# Mutating a minibinder against a Bacillota glycosyl transferase

The target is a glycosyl transferase from Bacillota.

Target sequence: MEALVLSCSTGGGHNAAAKAIVEQLKEHHHHVVFFDPYSLKSKHLAHQVGETYIKTVQMAPRLFGLIYKIGKAYSNMQHILPIDSPVYLVQKKSAQRLKAYLDEHHFDAIITTHLFCGEILSQLKRQNYQLPPIYFIATDYTCIPFEEEIEVDSFVIPSKDLEAEFKKAKVKAKEILPFGIPTKKGFHEPIAKNEAKRKLGLDENKKYILIAGGSIGVGDINETIDTLQTFLLSHRDHELIILVGNNLHLYEHLQLKYEGFKKKHLIKMTDQMPDYMKASELFISKPGGLSSTEAAVSNIPFVIVNPIPGCEDKNAQFFTSHKMAYWAKDIKNELLPCVVKALDRENQECMLFHQQKTINPYAARDLVDYIEKK

Starting binder sequence: MSKKFFKLAMDLLFVLASKKTKDEREDAFEEFMEKLRDKFTGSDEDFDKLYSDLRELFDEQNKVYDELQ

Co-folded model of the target and the binder:
């Protein structure tokens, strides 16, 4: 089949989930086109939209109270507010560009992991433009704001245990599909811990704590490292792997601040994330929808720190209520107890069992198989 | 709460989040309000109230932005 996959580079793993679908589609010998619809104008616009989205998500939860307080005054006065905001017109232009692209390219299915792409497609659908079946993949363990407004054929949700929430939100889809958040095949492949260590050039006689430093932020990563150094004093066979991604400032900061700390391994951008998870005893991260799913699919003990208020709070709540992670709500006082609990054999066995019970490691395969049958 | 107001508030937040300095955010706020006035169908008094309300939101957005830096 001819498949179109759309996503935006906005953090939160939207592109990584989309790439997992692309990988699966290619493995089934389908032709796949993958891009960011804002790139139809320019790379600069796509990048600008991505950075701005991340900041907006970080700021919005702190402002919801004020927005609601002020907004009450406009409940009976909506008619004086414009139908379209100034920013809405940018989405309209992007929808027009996508329409022009689709007029010249045939697809049997459209798949998207990103709210903005879902809104662009919904605008075309409201214009009665003929679209192939549209599959929207939610990438957080809650129905995030505005997802109830996108108009798609199928709404893929992270877990069947969220079906009631998405139905209550009245998502506009012909069906809700509880296949899960797509992850790359490598995360659930059976590979021995020592084999993963060898592939990464790690010492097989050491135990590793994996930290997603790029997602945590500078102040919080310093406190995390300082707390864990205390743990390492009594656990001399343990070392830290700190993922810094593309953040050169963070890399340089940690190099300088922790110059004398020999048990740290700073890792820049890598495509070997499945190997790092398999090699490690524990994962410490903010609970992004995709990264939390990758941890559960890899079956690694998981400690949650510093969720972004709003959707990441919901991810943390879902994982902890399903016994798939511990949540250190205060790094200074709670991280070390959570690490000790997560490294205890019986607690690990319980956590890993619930990860396997709740999280579908075959989400990408199940969705592609479903689309092929239609 | 008004869905139109909520969308407007979120669009304002998105526009302000795209700017790096307080001066740039102030310029973006005034440009946003100018474009909003062109489409606004209420009285001048209603617009002055909307401007004041969105200014209050903008001031809090700046505070949150500075804390995240």
């Amino acid at each position: 089949m001819e498949a179109l996959v759309l996503s935006c580079s906005t953090g939160g793993g939207h592109n990584a989930a989309a790439k997992a679908i692309v990988e699966q589609l290619k493995e089934h010998h389908h032709h796949v086109v993958f891009f960011d619809p804002y790139s139809l104008k320019s790379k600069h616009l796509a990048h600008q939209v991505g950075e701005t989205y991340i900041k907006t998500v970080q700021m919005a939860p702190r402002l919801f109270g004020l927005i609601y307080k002020i907004g009450k005054a406009y409940s009976n006065m909506q008619h004086i507010l414009p139908i379209d905001s100034p920013v809405y017109l940018v989405q309209k232009k992007s929808a027009q560009r996508l329409k022009a692209y689709l007029d010249e390219h045939h697809f049997d299915a459209i798949i998207t992991t990103h709210l903005f792409c879902g809104e662009i497609l919904s605008q075309l659908k409201r214009q009665n433009y003929q679209l192939p079946p549209i599959y929207f993949i939610a990438t957080d363990y809650t129905c995030i704001p505005f997802e109830e407004e996108i108009e798609v054929d199928s709404f893929v949700i992270p877990s069947k245990d969220l079906e009631a929430e998405f139905k209550k939100a009245k998502v506009k889809a012909k069906e809700i599909l509880p296949f899960g958040i797509p992850t790359k095949k490598g995360f659930h492949e059976p590979i021995a811990k020592n084999e993963a260590k060898r592939k990464l050039g790690l010492d097989e006689n050491k135990k590793y704590i994996l930290i997603a430093g790029g997602s945590i932020g500078v102040g919080d990563i310093n406190e995390t490292i300082d707390t864990l150094q205390t743990f390492l004093l009594s656990h001399r066979d343990h070392e830290l792997i700190i993922l810094v991604g593309n953040n050169l400032h963070l890399y340089e900061h940690l190099q300088l601040k922790y110059e004398g700390f020999k048990k740290k391994h700073l890792i820049k951008m890598t495509d070997q994330m499945p190997d790092y998870m398999k090699a490690s005893e524990l994962f410490i991260s903010k609970p992004g929808g995709l990264s939390s799913t990758e941890a559960a699919v890899s079956n690694i003990p998981f400690v949650i720190v510093n969720p972004i208020p709003g959707c990441e709070d919901k991810n943390a709540q879902f994982f902890t209520s399903h016994k798939m992670a511990y949540w250190a709500k205060d790094i200074k006082n709670e991280l070390l107890p959570c690490v000790v609990k997560a490294l205890d054999r019986e607690n690990q066995e319980c956590m890993l069992f619930h990860q396997q019970k709740t999280i579908n490691p075959y989400a990408a395969r199940d969705l592609v198989d479903y689309i092929e049958k239609k | 709460m008004s869905k139109k107001f909520f969308k407007l508030a979120m669009d304002l937040l998105f526009v302000l989040a795209s700017k790096k300095t307080k001066d740039e955010r102030e310029d973006a706020f005034e440009e946003f309000m100018e474009k909003l006035r062109d489409k606004f169908t209420g009285s001048d008094e209603d617009f002055d109230k909307l401007y004041s309300d969105l200014r209050e939101l903008f001031d809090e957005q700046n505070k949150v932005y500075d804390e995240l830096q």

All structures and binding changes here are computed predictions, not measurements.

## Alanine 9 to isoleucine

Problem: What follows from changing alanine 9 to isoleucine in the binder's first helix?

Solution: Predicted binding is weaker, so the starting design remains the running best. Ala9 rests against the target's Ile67, where a larger, branched side chain may not fit. The mutant has no reliable pose to confirm this.

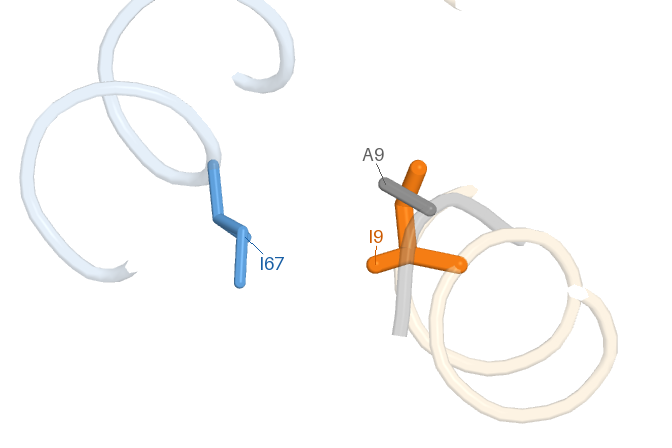
Alanine 9 to isoleucine beside target Ile67, with the old side chain gray, the new one orange and target residues blue. Each close-up shows one of several predicted models, with close polar atoms joined by dashes; the discussion ignores those that don't recur across predictions.

## Aspartate 46 to phenylalanine, glutamate 56 to aspartate

Problem: How does the binder fare with aspartate 46 to phenylalanine and glutamate 56 to aspartate, both in its third helix?

Solution: Predicted binding is essentially unchanged, and neither mutation is kept. Position 46 trades the target's Met77 and Ile80 for Tyr74 and His79, while the shorter Asp56 nearly loses target Leu66. Gains and losses may cancel.

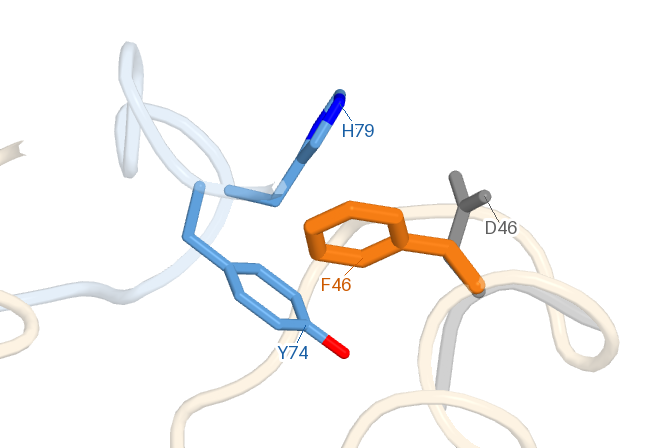
Aspartate 46 to phenylalanine near target Tyr74 and His79, with the old binder laid onto the new pose.

## Leucine 57 to phenylalanine

Problem: Does changing leucine 57 to phenylalanine in the third helix matter?

Solution: The predicted effect is neutral, so leucine stays. Both side chains lie against the target's Leu63 and Ile67, suggesting that either suits this hydrophobic patch.

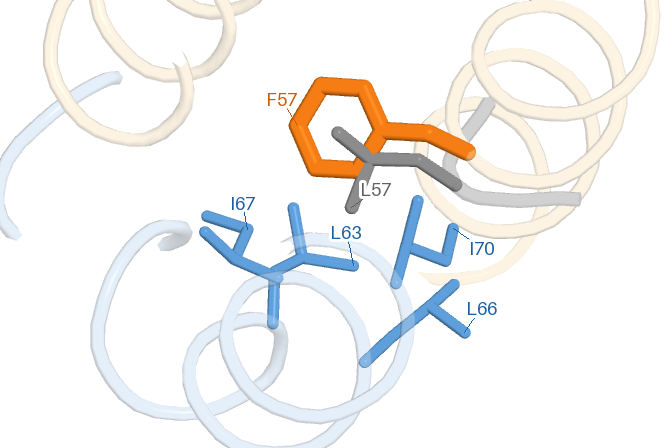
Leucine 57 to phenylalanine with target Leu63, Leu66, Ile67 and Ile70.

## Glutamate 60 to aspartate, glutamate 67 to alanine

Problem: What happens when the third helix takes glutamate 60 to aspartate and glutamate 67 to alanine?

Solution: The pair is predicted to diminish binding sharply and is discarded. The binder's Glu60 reaches target Leu63 and Leu66, and its Glu67 forms a salt bridge with target Arg62. Aspartate has less reach and alanine has no charge, so either could be responsible. The mutant's pose is too uncertain to say more.

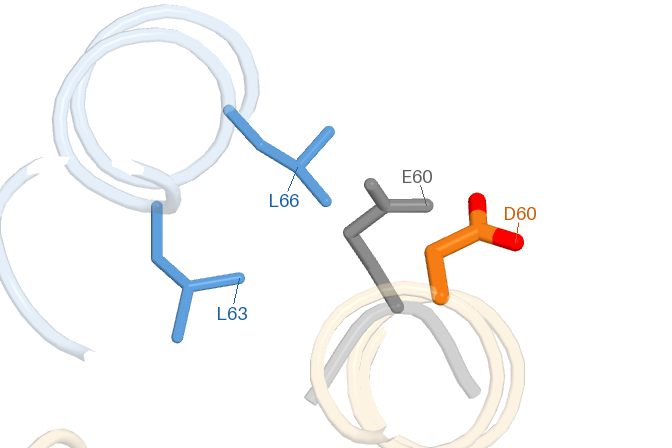
Glutamate 60 to aspartate near target Leu63 and Leu66, with the mutant laid onto the earlier design's pose.

## Aspartate 53 to tryptophan

Problem: What is the effect of aspartate 53 to tryptophan, midway along the third helix?

Solution: This mutant is expected to be a weaker binder and is dropped. Asp53 touches the target's Ile70 and Tyr74 and hydrogen-bonds to the latter. Tryptophan lacks the carboxylate and may crowd the site, though no dependable pose emerges.

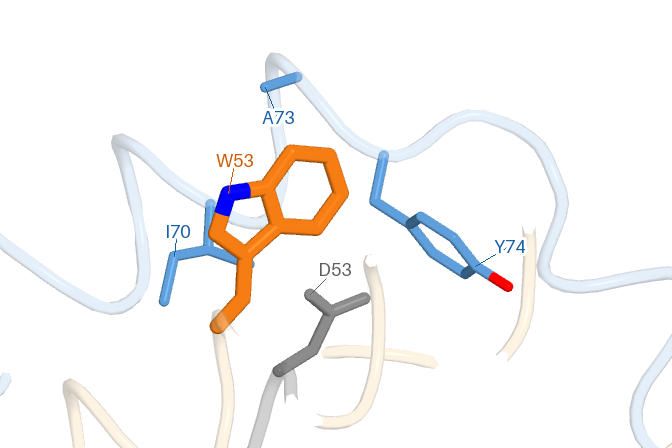
Aspartate 53 to tryptophan with target Ile70, Ala73 and Tyr74.

## Lysine 49 to arginine

Problem: How does lysine 49 to arginine, in the third helix, affect the binder?

Solution: Predicted binding holds steady, and lysine stays. Lys49 only grazes the target's Ala73 and Tyr74, and arginine only grazes Tyr74. Keeping the same charge at the rim probably changes little.

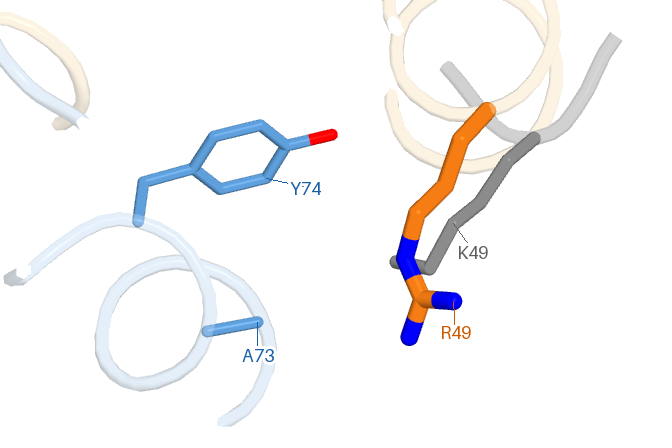
Lysine 49 to arginine beside target Ala73 and Tyr74.

## Phenylalanine 5 to isoleucine, leucine 50 to phenylalanine

Problem: What comes of phenylalanine 5 to isoleucine in the first helix, with leucine 50 to phenylalanine in the third?

Solution: The predicted effect is strongly negative, and both are rejected. The binder's Phe5 covers target Ile67, Ile70, Gly71 and Tyr74, while its Leu50 meets Tyr74 and Leu81. Reshaping both may spoil the fit around that tyrosine, but the mutant cannot be placed reliably, and this pair alone cannot apportion the loss.

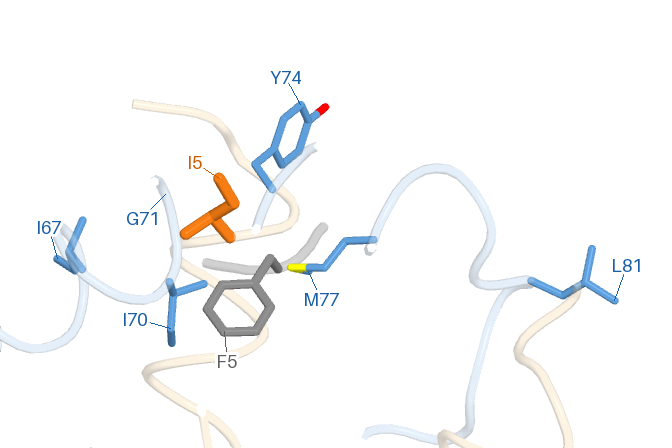
Phenylalanine 5 to isoleucine among target Ile67, Ile70, Gly71, Tyr74, Met77 and Leu81.

## Lysine 35 to methionine, aspartate 59 to asparagine

Problem: What results from lysine 35 to methionine in the second helix and aspartate 59 to asparagine in the third?

Solution: The pair is predicted to boost binding greatly, and this mutant becomes the running best. Lys35 lies against the target's Pro86, whereas Met35 brushes the loop from Ile83 to Pro86. Binder position 59 makes no lasting target contact before or after. Removing a charge beside the proline may help, but the contacts do not explain so large a gain, and neither mutation can be credited alone.

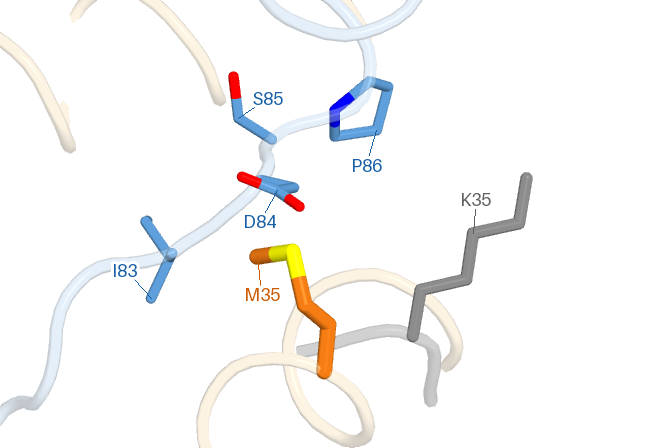
Lysine 35 to methionine beside target Ile83, Asp84, Ser85 and Pro86.

## Lysine 4 to glutamate

Problem: How does the new running best respond to lysine 4 to glutamate in its first helix?

Solution: The charge reversal is predicted to impair binding, so lysine is retained. Both side chains touch the target's Met77. Elsewhere, binder Asp11 gains a hydrogen bond to target Val87's backbone, and binder Phe32 loses target Pro86. These shifts offer no clear explanation.

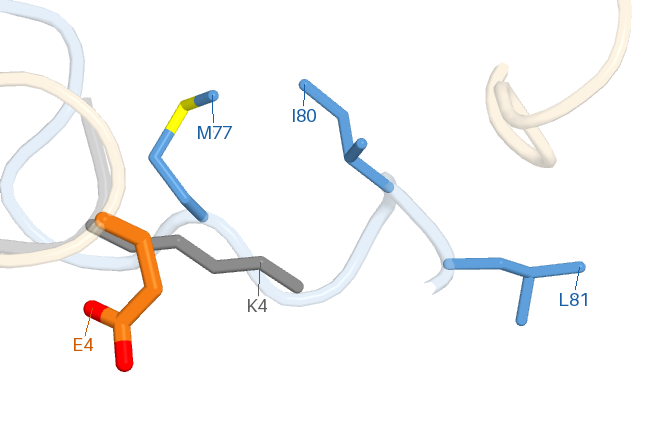
Lysine 4 to glutamate with target Met77, Ile80 and Leu81.

## Alanine 17 to leucine, glycine 42 to serine

Problem: What do alanine 17 to leucine in the first helix and glycine 42 to serine in a binder loop do together?

Solution: Predicted binding is much weaker, and neither is adopted. Ala17 lightly touches the target's Thr52, Lys55, Thr56 and Met59, and leucine presses against the last three. Gly42 skims target His79, whereas serine meets Ile80. Closer contact need not help: leucine may crowd the helices, or the loop may need glycine's flexibility.

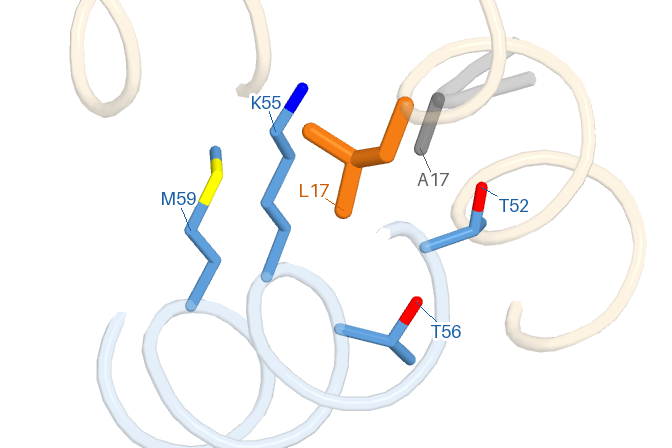
Alanine 17 to leucine facing target Thr52, Lys55, Thr56 and Met59.

## Glutamine 61 to tyrosine

Problem: What does glutamine 61 to tyrosine, in the third helix, do to binding?

Solution: It is predicted to improve binding and joins Met35 and Asn59 in the running best. Both side chains contact the target's Met59 and Leu63, but an aromatic ring plausibly covers this nonpolar surface better than an amide does. The binder's Ser2 also shifts its hydrogen bond from target Tyr74's backbone to Gln78.

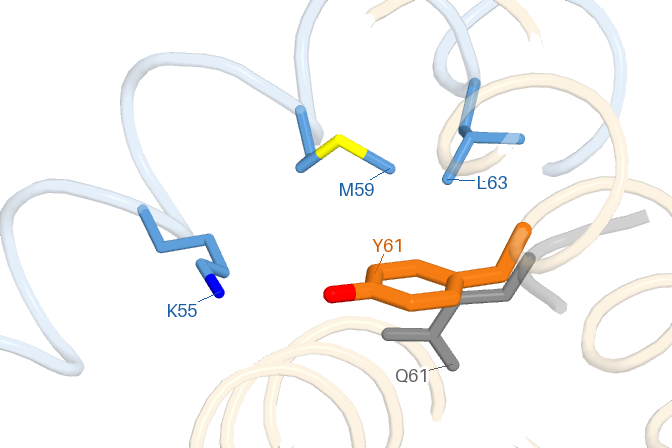
Glutamine 61 to tyrosine with target Lys55, Met59 and Leu63.

## Phenylalanine 14 to leucine, lysine 39 to isoleucine

Problem: What is the outcome of phenylalanine 14 to leucine in the first helix, plus lysine 39 to isoleucine in the second?

Solution: This mutant is expected to be a far weaker binder and is set aside. Phe14 nestles among the target's Thr52, Tyr53, Val87 and Phe116; leucine keeps only Tyr53 and picks up His47. Ile39 retains target Pro82 and adds Leu89, while binder Phe6 and Lys7 lose target Phe146. Losing the ring may unseat the first helix, though the two mutations are not separated.

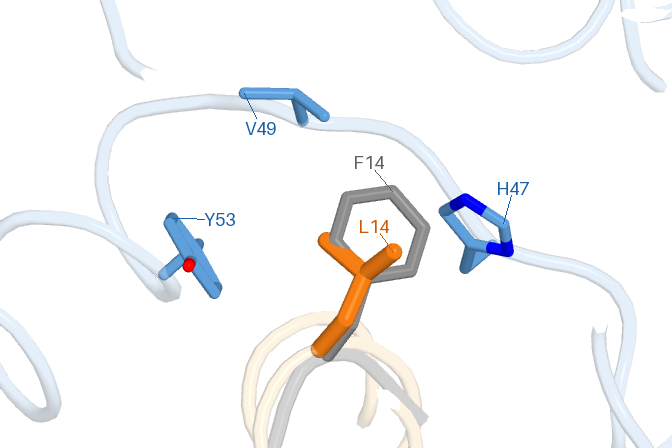
Phenylalanine 14 to leucine near target His47, Val49 and Tyr53, with the old binder laid onto the new pose.

## Leucine 50 to phenylalanine

Problem: What does leucine 50 to phenylalanine do on its own?

Solution: Predicted binding stays about the same, so leucine remains. Phenylalanine still touches the target's Tyr74, though without the backbone hydrogen bond, and exchanges Leu81 for Ile80. This tolerance suggests that phenylalanine 5 to isoleucine drove the earlier loss, although the running best has since changed.

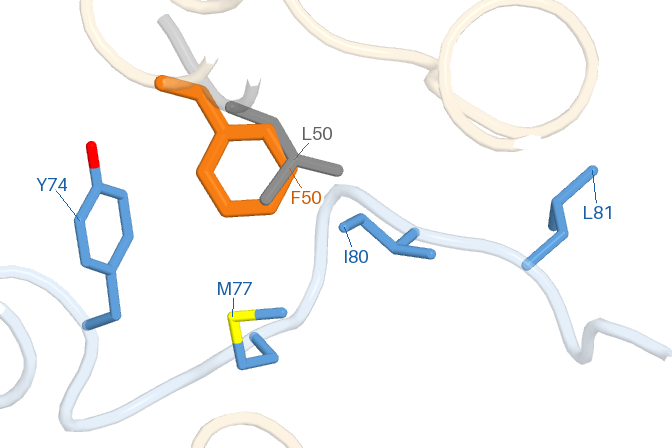
Leucine 50 to phenylalanine with target Tyr74, Met77, Ile80 and Leu81.

## Leucine 8 to isoleucine, threonine 41 to lysine

Problem: How do leucine 8 to isoleucine in the first helix and threonine 41 to lysine in a binder loop play out?

Solution: The predicted effect is negative, and neither is kept. Both original residues have only glancing target contacts. Ile8 settles against the target's Leu81 and Pro82, and Lys41 makes a backbone hydrogen bond with target Ile80. However, binder Phe14 loses target Val87, and binder Leu50 loses its hydrogen bond to target Tyr74, so the new contacts may come at the expense of better ones.

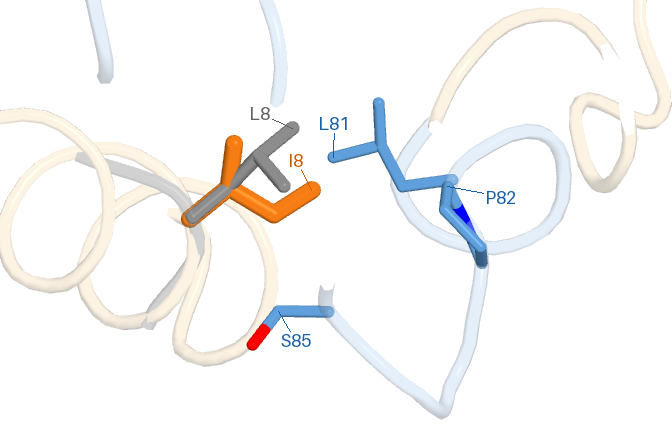
Leucine 8 to isoleucine beside target Leu81, Pro82 and Ser85.

## The overall best and what the target wants

The overall best carries lysine 35 to methionine, aspartate 59 to asparagine and glutamine 61 to tyrosine. Its predicted binding is much stronger than the starting design's.

Final binder sequence: MSKKFFKLAMDLLFVLASKKTKDEREDAFEEFMEMLRDKFTGSDEDFDKLYSDLRELFNEYNKVYDELQ

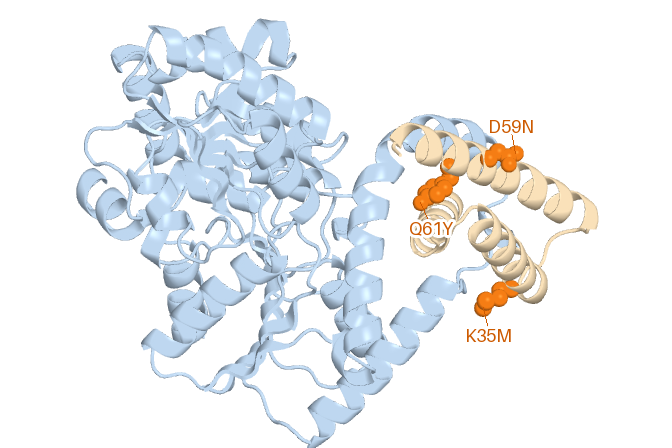
The final complex, with the target pale blue, the binder pale orange and side chains that differ from the start as orange spheres.

The predictions favor hydrophobic coverage of the target from Met59 to Tyr74. Binder Phe5 lies over target Ile67 to Tyr74, binder Tyr61 covers target Met59 and Leu63, and binder positions 50 and 57 accept leucine or phenylalanine. The ring of binder Phe14 also appears worth keeping against target Tyr53 and Phe116.

Among the other binder positions, the predictions favor Met35 with Asn59 as a pair, a small side chain at 9, lysine over glutamate at 4, and aspartate over tryptophan at 53, where it hydrogen-bonds to target Tyr74. Paired mutations argue more tentatively against shortening Glu60 and Glu67, enlarging Ala17 and Gly42, or replacing Leu8 and Thr41. Above all, they caution against giving up the first helix's aromatic rings or adding bulk merely to gain contact.